A helical minibinder against a HAD domain-containing protein from Collimonas

An exposed phenylalanine on a β-strand is the most distinctive residue of this site on a HAD domain-containing protein from Collimonas. Aliphatic side chains lie around it, and nearby loops carry arginines and lysines. The binder, a 63-residue miniprotein, meets this surface with two helices. All structures and binding outcomes described here are predictions from modelled complexes, not measurements.

Target sequence: MILFLDFDGVLHPDAVFLIGGHPILARGGQTFMWAQPLIDLLVPFPEISIVLSTPWVRHLGFPRAKAALPERLRTRVIGSTWHSVMGPNSRSMNSDNEDWYDKVTRYEHIARFITHADLYGEDWIVIDHSEDGWPKEQRYRLVKTDRKKGLSCPELFEGLKTRLAEIYLGHADPNIGGKARVLLQLEANIEV

Starting binder sequence: MTKKQLKERMDIVESIADDLYAYIQKYMHSMSKKEFNENVSVLRGYYKIYNRLEARYNAKAAQ

Computed backbone of the complex, before any changes:
């Protein structure tokens, strides 16, 4: 299973400028201040891989964007929607392909990654503050954040838990049944 | 000021801030470091105004 992960408005407040690799959070707050709830939620799911869908990959490149994450998320990262759209077969792609990234929606970045990596049969979800370009039939895969609250929003975090439970309950894998039980137990412990 | 009036002002301030954010992002590599810092300072000012309005808006929601 693949989690496409945005940063700005997800793990910390949006309105971020990257100067020499240093983030400036114009709304205040601290970089990745909302990462810990996601870290904790993913503990029972070591098989969940992360693909970076954040513009940080466009501005810093994949290695620096990956290196910025807290270790317990960083170790899950397998790629990004910029650079990985170029894939193993696209390492010789020119600057025109970088220009396409700036011309298309966040959804198109993800869709091209899935196509390029041949992941049509893979379960995937997206955590992002933007729904631009999302087709109605795919919108169920998006966990859309409020750009000012990100993963600090309890209703959003509950929606993420429910989404993971639905995906894992839909599989015939014995290990998925165990992970779904853990998600349901987390819900019981957090119940209103 | 009513909860509706607070929300309308928050939306106006956020729209101005979003426009300024987009401007800075587009031109930050061609403006001087001084210009960049000044523009970010103005943007932070709009976010402070927004945060004050939001605090007032939420206080009315609690009542």
């Amino acid at each position: 299973m693949i989690l496409f992960l945005d940063f700005d408005g997800v793990l910390h407040p949006d309105a971020v400028f990257l100067i020499g690799g240093h983030p400036i959070l114009a709304r205040g707050g601290q970089t990745f201040m909302w990462a810990q709830p996601l870290i904790d939620l993913l503990v029972p799911f070591p098989e969940i891989s992360i693909v970076l869908s954040t513009p940080w990959v466009r501005h810093l490149g994949f290695p620096r964007a990956k290196a910025a994450l807290p270790e317990r998320l960083r170790t899950r990262v397998i790629g990004s929607t910029w650079h990985s759209v170029m894939g193993p077969n696209s390492r010789s792609m020119n600057s025109d392909n970088e220009d396409w990234y700036d011309k298309v929606t966040r959804y198109e970045h993800i869709a091209r990654f899935i196509t390029h990596a041949d992941l049509y049969g893979e379960d995937w979800i997206v955590i992002d503050h933007s729904e631009d370009g999302w087709p109605k039939e795919q919108r169920y895969r998006l966990v859309k954040t409020d750009r000012k609250k990100g993963l600090s929003c309890p209703e959003l975090f509950e929606g993420l838990k429910t989404r993971l439970a639905e995906i894992y309950l839909g599989h015939a894998d014995p290990n998925i049944g165990g992970k779904a039980r853990v998600l349901l137990q987390l819900e019981a412990n957090i119940e209103v | 000021m009513t909860k509706k009036q607070l929300k309308e002002r928050m939306d106006i301030v956020e729209s101005i801030a979003d426009d300024l954010y987009a401007y800075i992002q587009k031109y930050m590599h061609s403006m001087s470091k001084k210009e960049f810092n000044e523009n970010v300072s103005v943007l932070r000012g709009y976010y402070k105004i927004y945060n004050r309005l939001e605090a007032r808006y939420n206080a009315k929601a609690a009542q």

In the starting model, the target's Phe17 lies against binder residues Tyr21, Ile24, Gln25 and Met28 on the first helix and Phe36, Val40 and Leu43 on the second. The binder's Asp18 forms a salt bridge with the target's Arg147. Each variant is built on and compared with the reference, the best design so far, which is initially the starting design. Swaps always refer to binder residues.

The first variant, Tyr47→Asn, scores below the reference. On the second helix, the tyrosine rests against the target's loop residues Ala15, Ala26 and Arg27. Asparagine is shorter and more polar, and probably cannot cover the same surface, although the variant yields no reliable pose in which to check this.

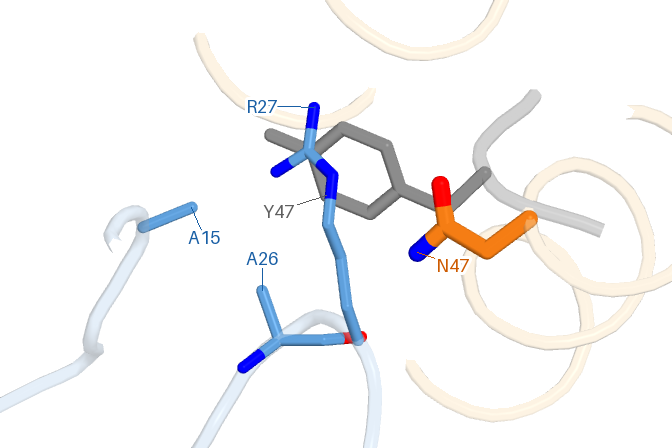
Tyr47→Asn beside the target's Ala15, Ala26 and Arg27, with the old side chain in gray, the new one in orange and target residues in blue. Here and below, any dashes link polar atoms that lie close in one sampled model; the text counts only contacts that most of the models share.

With Gln25→Ile, predicted binding is reduced. The glutamine lies against the target's Phe17 and hydrogen-bonds to the backbone of Val16. The variant's placement is uncertain, but an isoleucine side chain cannot make that bond, which may explain the loss.

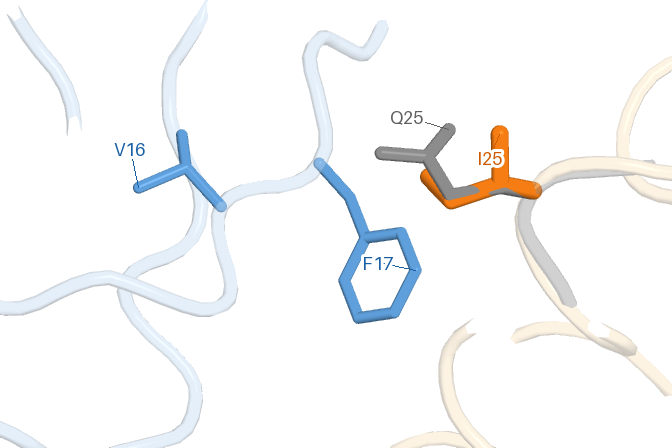
Gln25→Ile, overlaid on the reference pose, near the target's Val16 and Phe17.

Ile24→Val leaves predicted binding essentially unchanged. Both side chains touch the target's Phe17, so this first-helix position appears able to spare a carbon. The reference keeps its isoleucine.

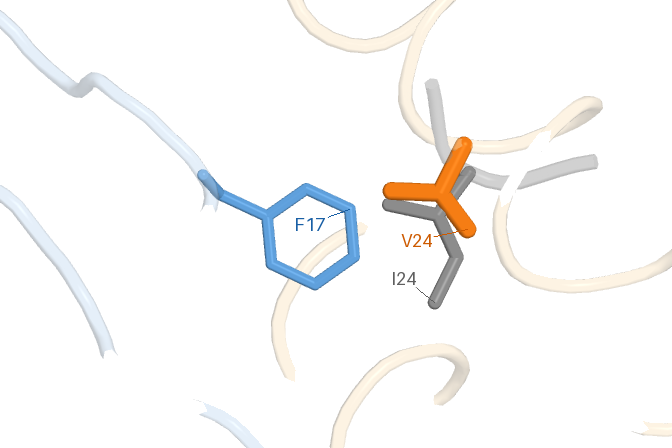
Ile24→Val next to the target's Phe17.

The Tyr47→Glu variant underperforms by a wide margin in silico. A glutamate might seem a good partner for the target's Arg27, but the tyrosine also covers Ala15 and Ala26, and no dependable complex emerges without it. A charge is probably poorly suited to lying against these nonpolar methyl groups.

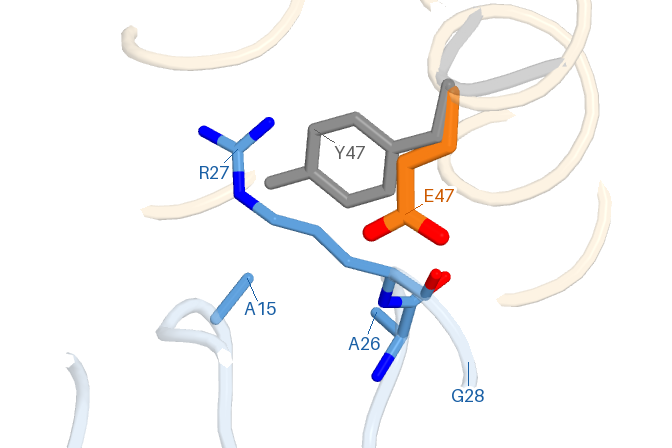
Tyr47→Glu, overlaid on the reference pose, with the target's Ala15, Ala26, Arg27 and Gly28.

With Val40→Leu, the modelled interface improves greatly. Valine touches only the target's Phe17, whereas leucine keeps that contact and also reaches Ala26. The longer side chain plausibly fills space between the two without introducing a polar group. This variant becomes the reference.

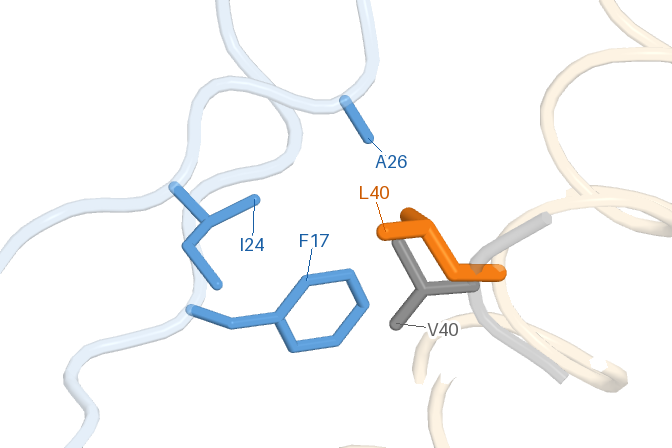
Val40→Leu among the target's Phe17, Ile24 and Ala26.

Leu43→Trp scores far below the new reference. The leucine, about one helical turn from position 40, also sits against the target's Phe17. The variant cannot be placed with confidence, and one likely reason is that the rigid indole is too large for this space.

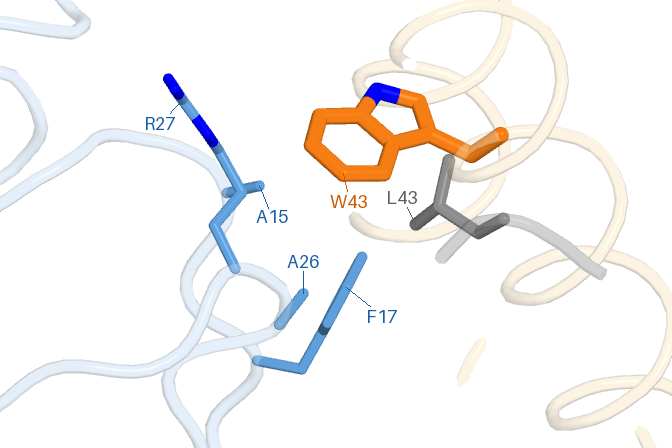
Leu43→Trp with the target's Ala15, Phe17, Ala26 and Arg27.

When Ile24→Met is combined with Tyr47→Met, predicted binding is sharply reduced. Met24 still touches the target's Phe17, while Met47 keeps Ala26 and Arg27 but loses Ala15. That loss would fit a need for the tyrosine's broad ring, although the two swaps cannot be separated here.

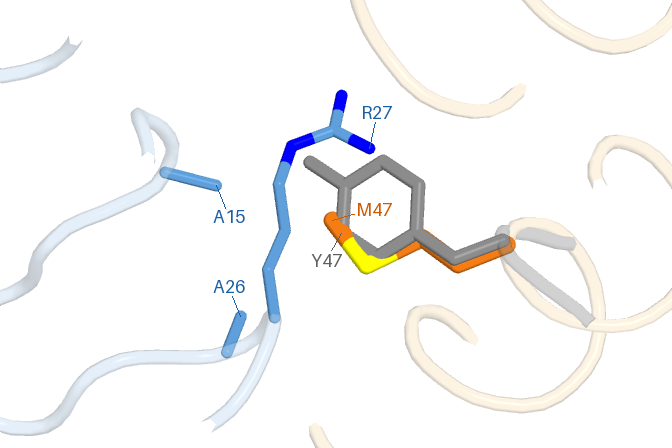
Tyr47→Met beside the target's Ala15, Ala26 and Arg27.

The pair Arg44→Asp and Tyr47→Gln also underperforms heavily in silico. In the current reference, Arg44 lies against the target's Ala26 and hydrogen-bonds to the backbone of Leu25 and Ala26. Aspartate is short and cannot donate such bonds, and glutamine lacks the tyrosine's ring. Either could be responsible, and the model settles on no trustworthy arrangement.

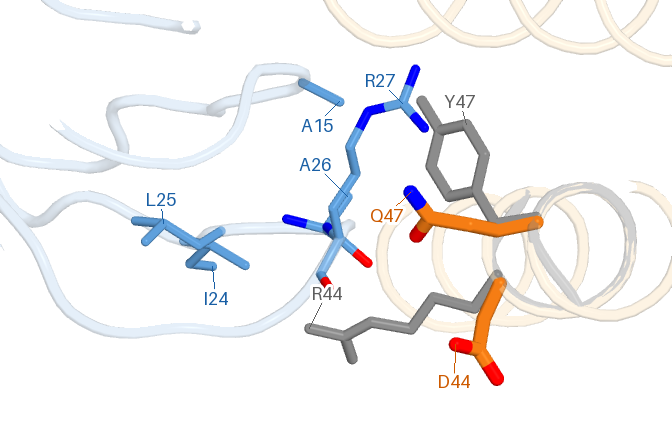
Arg44→Asp and Tyr47→Gln, overlaid on the reference pose, with the target's Ala15, Ile24, Leu25, Ala26 and Arg27.

With Arg9→Gln and Met28→Gln together, the modelled interface deteriorates. Position 9 has no persistent contact with the target in either form. Met28 lies against the target's Phe17 and Ile19, whereas glutamine only grazes these residues and Leu18, and the binder's Gln25 loses its hydrogen bond to Val16. The contacts suggest a cost from placing an amide on a hydrophobic patch, but that swap is not tested alone.

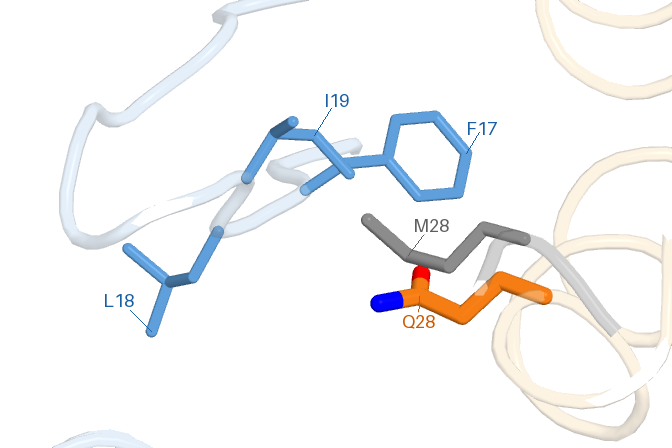
Met28→Gln near the target's Phe17, Leu18 and Ile19.

The variant carrying Glu14→Met and Tyr21→Val scores well below the reference. The binder's Glu14 forms a salt bridge with the target's Arg147, while Tyr21 covers Ala15 and Phe17 and hydrogen-bonds to the Val16 backbone. The swaps remove both the charge and the hydroxyl, and with no credible pose the loss cannot be assigned to either.

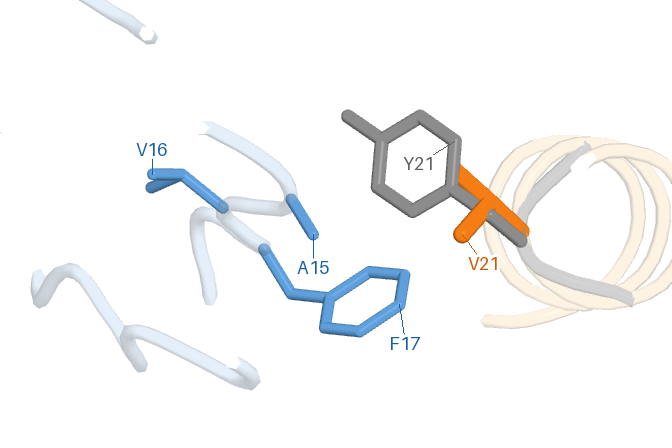
Tyr21→Val, overlaid on the reference pose, beside the target's Ala15, Val16 and Phe17.

For Leu43→Glu with Arg44→His, predicted binding is greatly reduced. The first swap puts a charge where leucine meets the target's Phe17, and the second shortens a side chain that reaches the backbone of Leu25 and Ala26. Both are plausible liabilities, though the resulting complex is too uncertain to inspect.

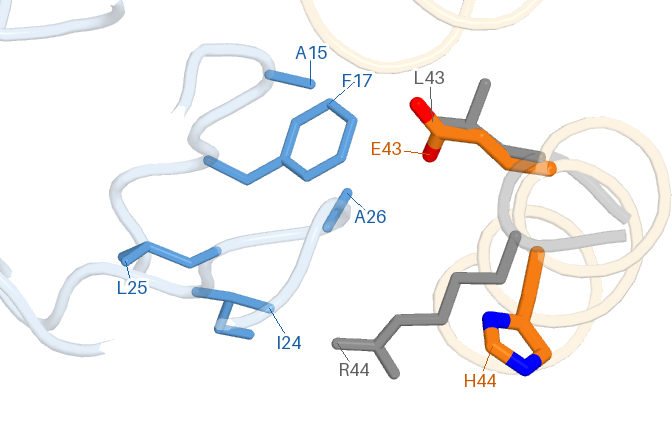
Leu43→Glu and Arg44→His, overlaid on the reference pose, with the target's Ala15, Phe17, Ile24, Leu25 and Ala26.

Tyr21→Arg underperforms the reference in silico. Arginine still lies against the target's Ala15 and Phe17 and gains a salt bridge with its Asp14. However, it gives up the hydrogen bond to Val16 and brings a positive charge close to the target's Arg147, while the binder's Tyr47 loses touch with Ala15. Repulsion may outweigh the new ion pair.

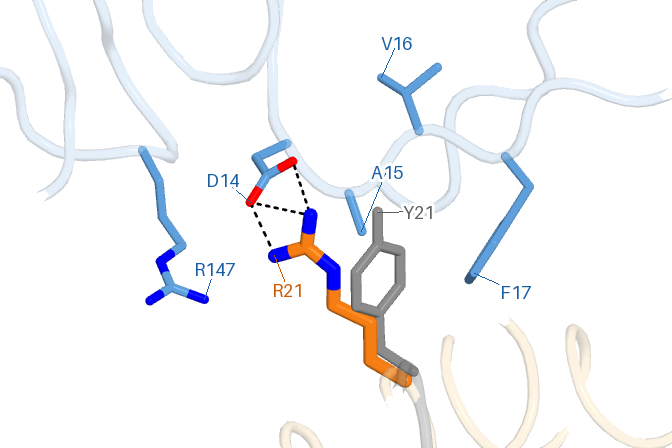
Tyr21→Arg with the target's Asp14, Ala15, Val16, Phe17 and Arg147.

Lys3→Leu scores about level with the reference and is not retained. Neither side chain makes lasting contact with the target from this position near the start of the first helix, which is consistent with the lack of effect.

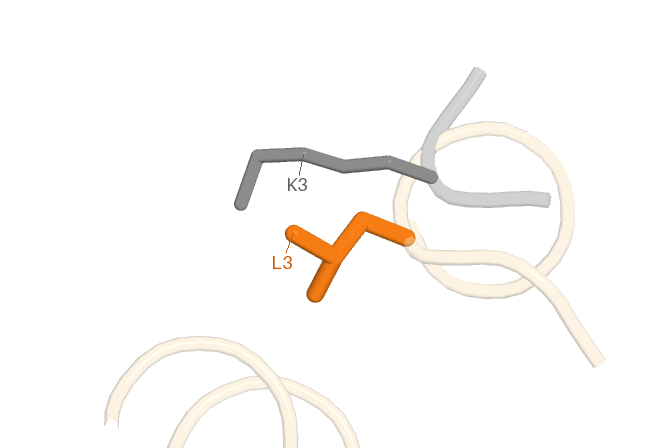
Lys3→Leu, with no target residue close enough to be drawn.

With Tyr21→Ala, predicted binding is about the same, and the reference keeps its tyrosine. Alanine only brushes the target's Ala15 and Phe17, the hydrogen bond to Val16 disappears, and the binder's Tyr47 again loses Ala15. The contacts do not explain this tolerance. Because the arginine variant shares the last two losses, its poorer result more likely reflects what arginine introduces than what tyrosine supplies.

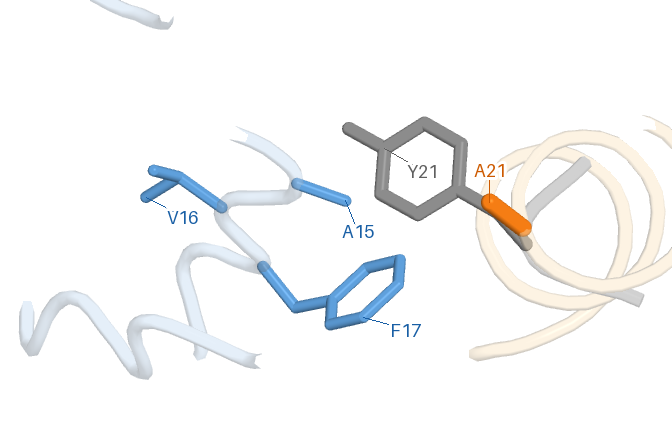
Tyr21→Ala beside the target's Ala15, Val16 and Phe17.

Combining Gln25→Asp with Tyr47→Trp makes the modelled interface deteriorate severely. Aspartate still touches the target's Phe17 but loses the bond to the Val16 backbone. Tryptophan keeps only Arg27, leaving Ala15 and Ala26, so a larger ring does not necessarily cover more of the site. The binder's Glu14 gains a salt bridge with the target's Lys148, which evidently does not offset the combined damage.

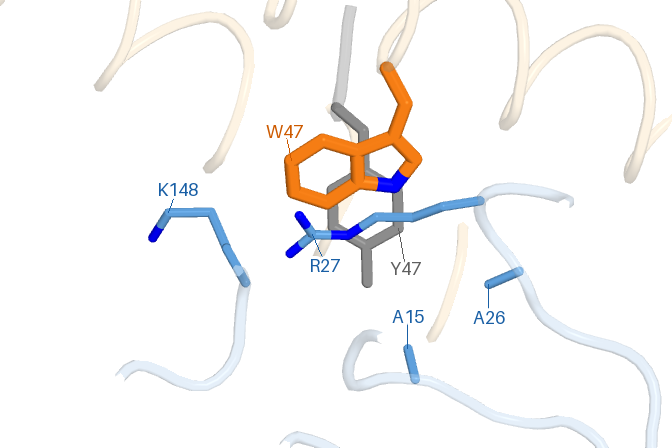
Tyr47→Trp with the target's Ala15, Ala26, Arg27 and Lys148.

The variant with Arg9→Met and Tyr50→Asp outperforms the reference in silico. On the second helix, Tyr50 simply rests against the target's Lys148, whereas aspartate forms a salt bridge with it, and the binder's Glu14 now pairs with that lysine too. Position 9 remains without a stable contact. Better charge matching is the likeliest explanation, but Met9 also removes a positive charge and may contribute. Both swaps join Leu40 in the new reference.

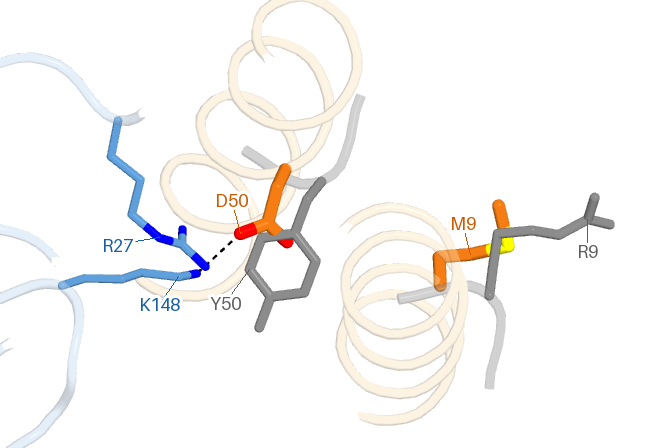
Arg9→Met and Tyr50→Asp, with the target's Arg27 and Lys148.

Arg44→Trp scores far below this reference, in which the arginine now only lies against the target's Ala26. Tryptophan keeps that contact and adds a hydrogen bond to the Ala26 backbone, but the binder's Leu40 no longer reaches Ala26. The bulky ring may disrupt the very packing that accompanied the gain at position 40.

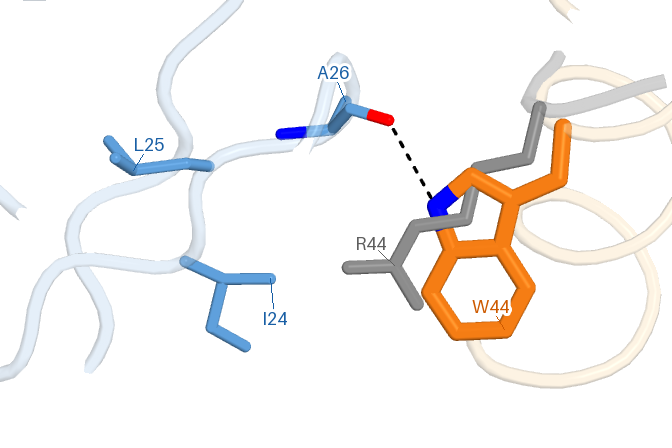
Arg44→Trp near the target's Ile24, Leu25 and Ala26.

With Glu14→Asn and Phe36→His, predicted binding is strongly reduced. In the reference, Glu14 forms salt bridges with the target's Arg27, Arg147 and Lys148, while neutral asparagine merely skims Arg27. Phe36 lies against the target's Phe17, Ile19 and Ile24, but the more polar histidine keeps only Ile19, and the binder's Met28 loses Phe17. Charge pairing and hydrophobic packing suffer together, so their shares are unknown.

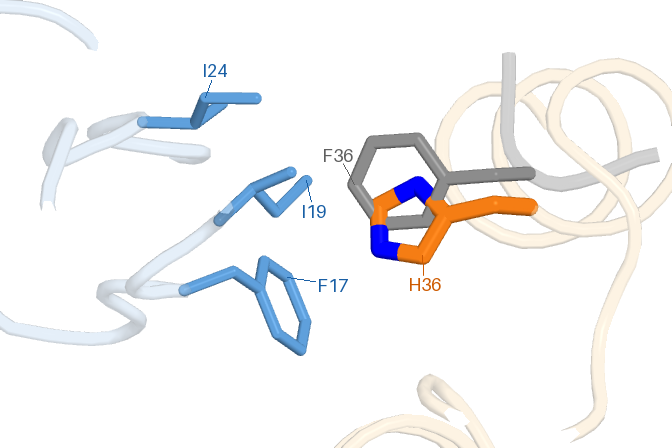
Phe36→His with the target's Phe17, Ile19 and Ile24.

The best design overall therefore carries Arg9→Met, Val40→Leu and Tyr50→Asp. It scores far above the starting design, and its interface is modelled with confidence.

Final binder sequence: MTKKQLKEMMDIVESIADDLYAYIQKYMHSMSKKEFNENLSVLRGYYKIDNRLEARYNAKAAQ

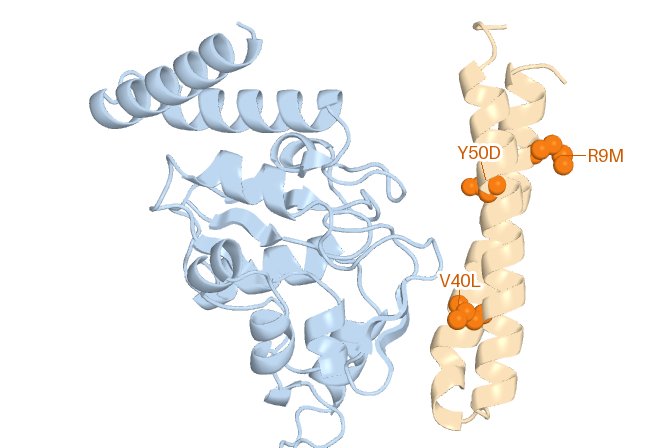
The final complex, with the target in pale blue, the binder in pale orange and side chains that differ from the start as orange spheres.

For this target, the predictions favor a closely fitted hydrophobic surround for Phe17. The clearest gain comes from leucine at binder position 40, which spans the target's Phe17 and Ala26. Leu43, Met28 and Phe36 complete the surround, although the evidence for the last two comes from paired swaps. Position 24 accepts isoleucine or valine. Tyrosine is preferred to every alternative tried at position 47, over the target's Ala15, Ala26 and Arg27, as is glutamine at 25, where it bonds to the Val16 backbone, and arginine at 44. Position 21 tolerates alanine despite the tyrosine's contacts.

Beside this patch, the predictions favor acidic side chains facing the target's basic loops. In the final model, the binder's Glu14 pairs with Arg27, Arg147 and Lys148, Asp18 with Arg147, and Asp50 and Glu54 with Lys148. The changes to avoid are tryptophan at 43 or 44, arginine at 21 near the target's Arg147, and polar or charged replacements for Tyr47 and, less certainly, for the hydrophobic residues around Phe17.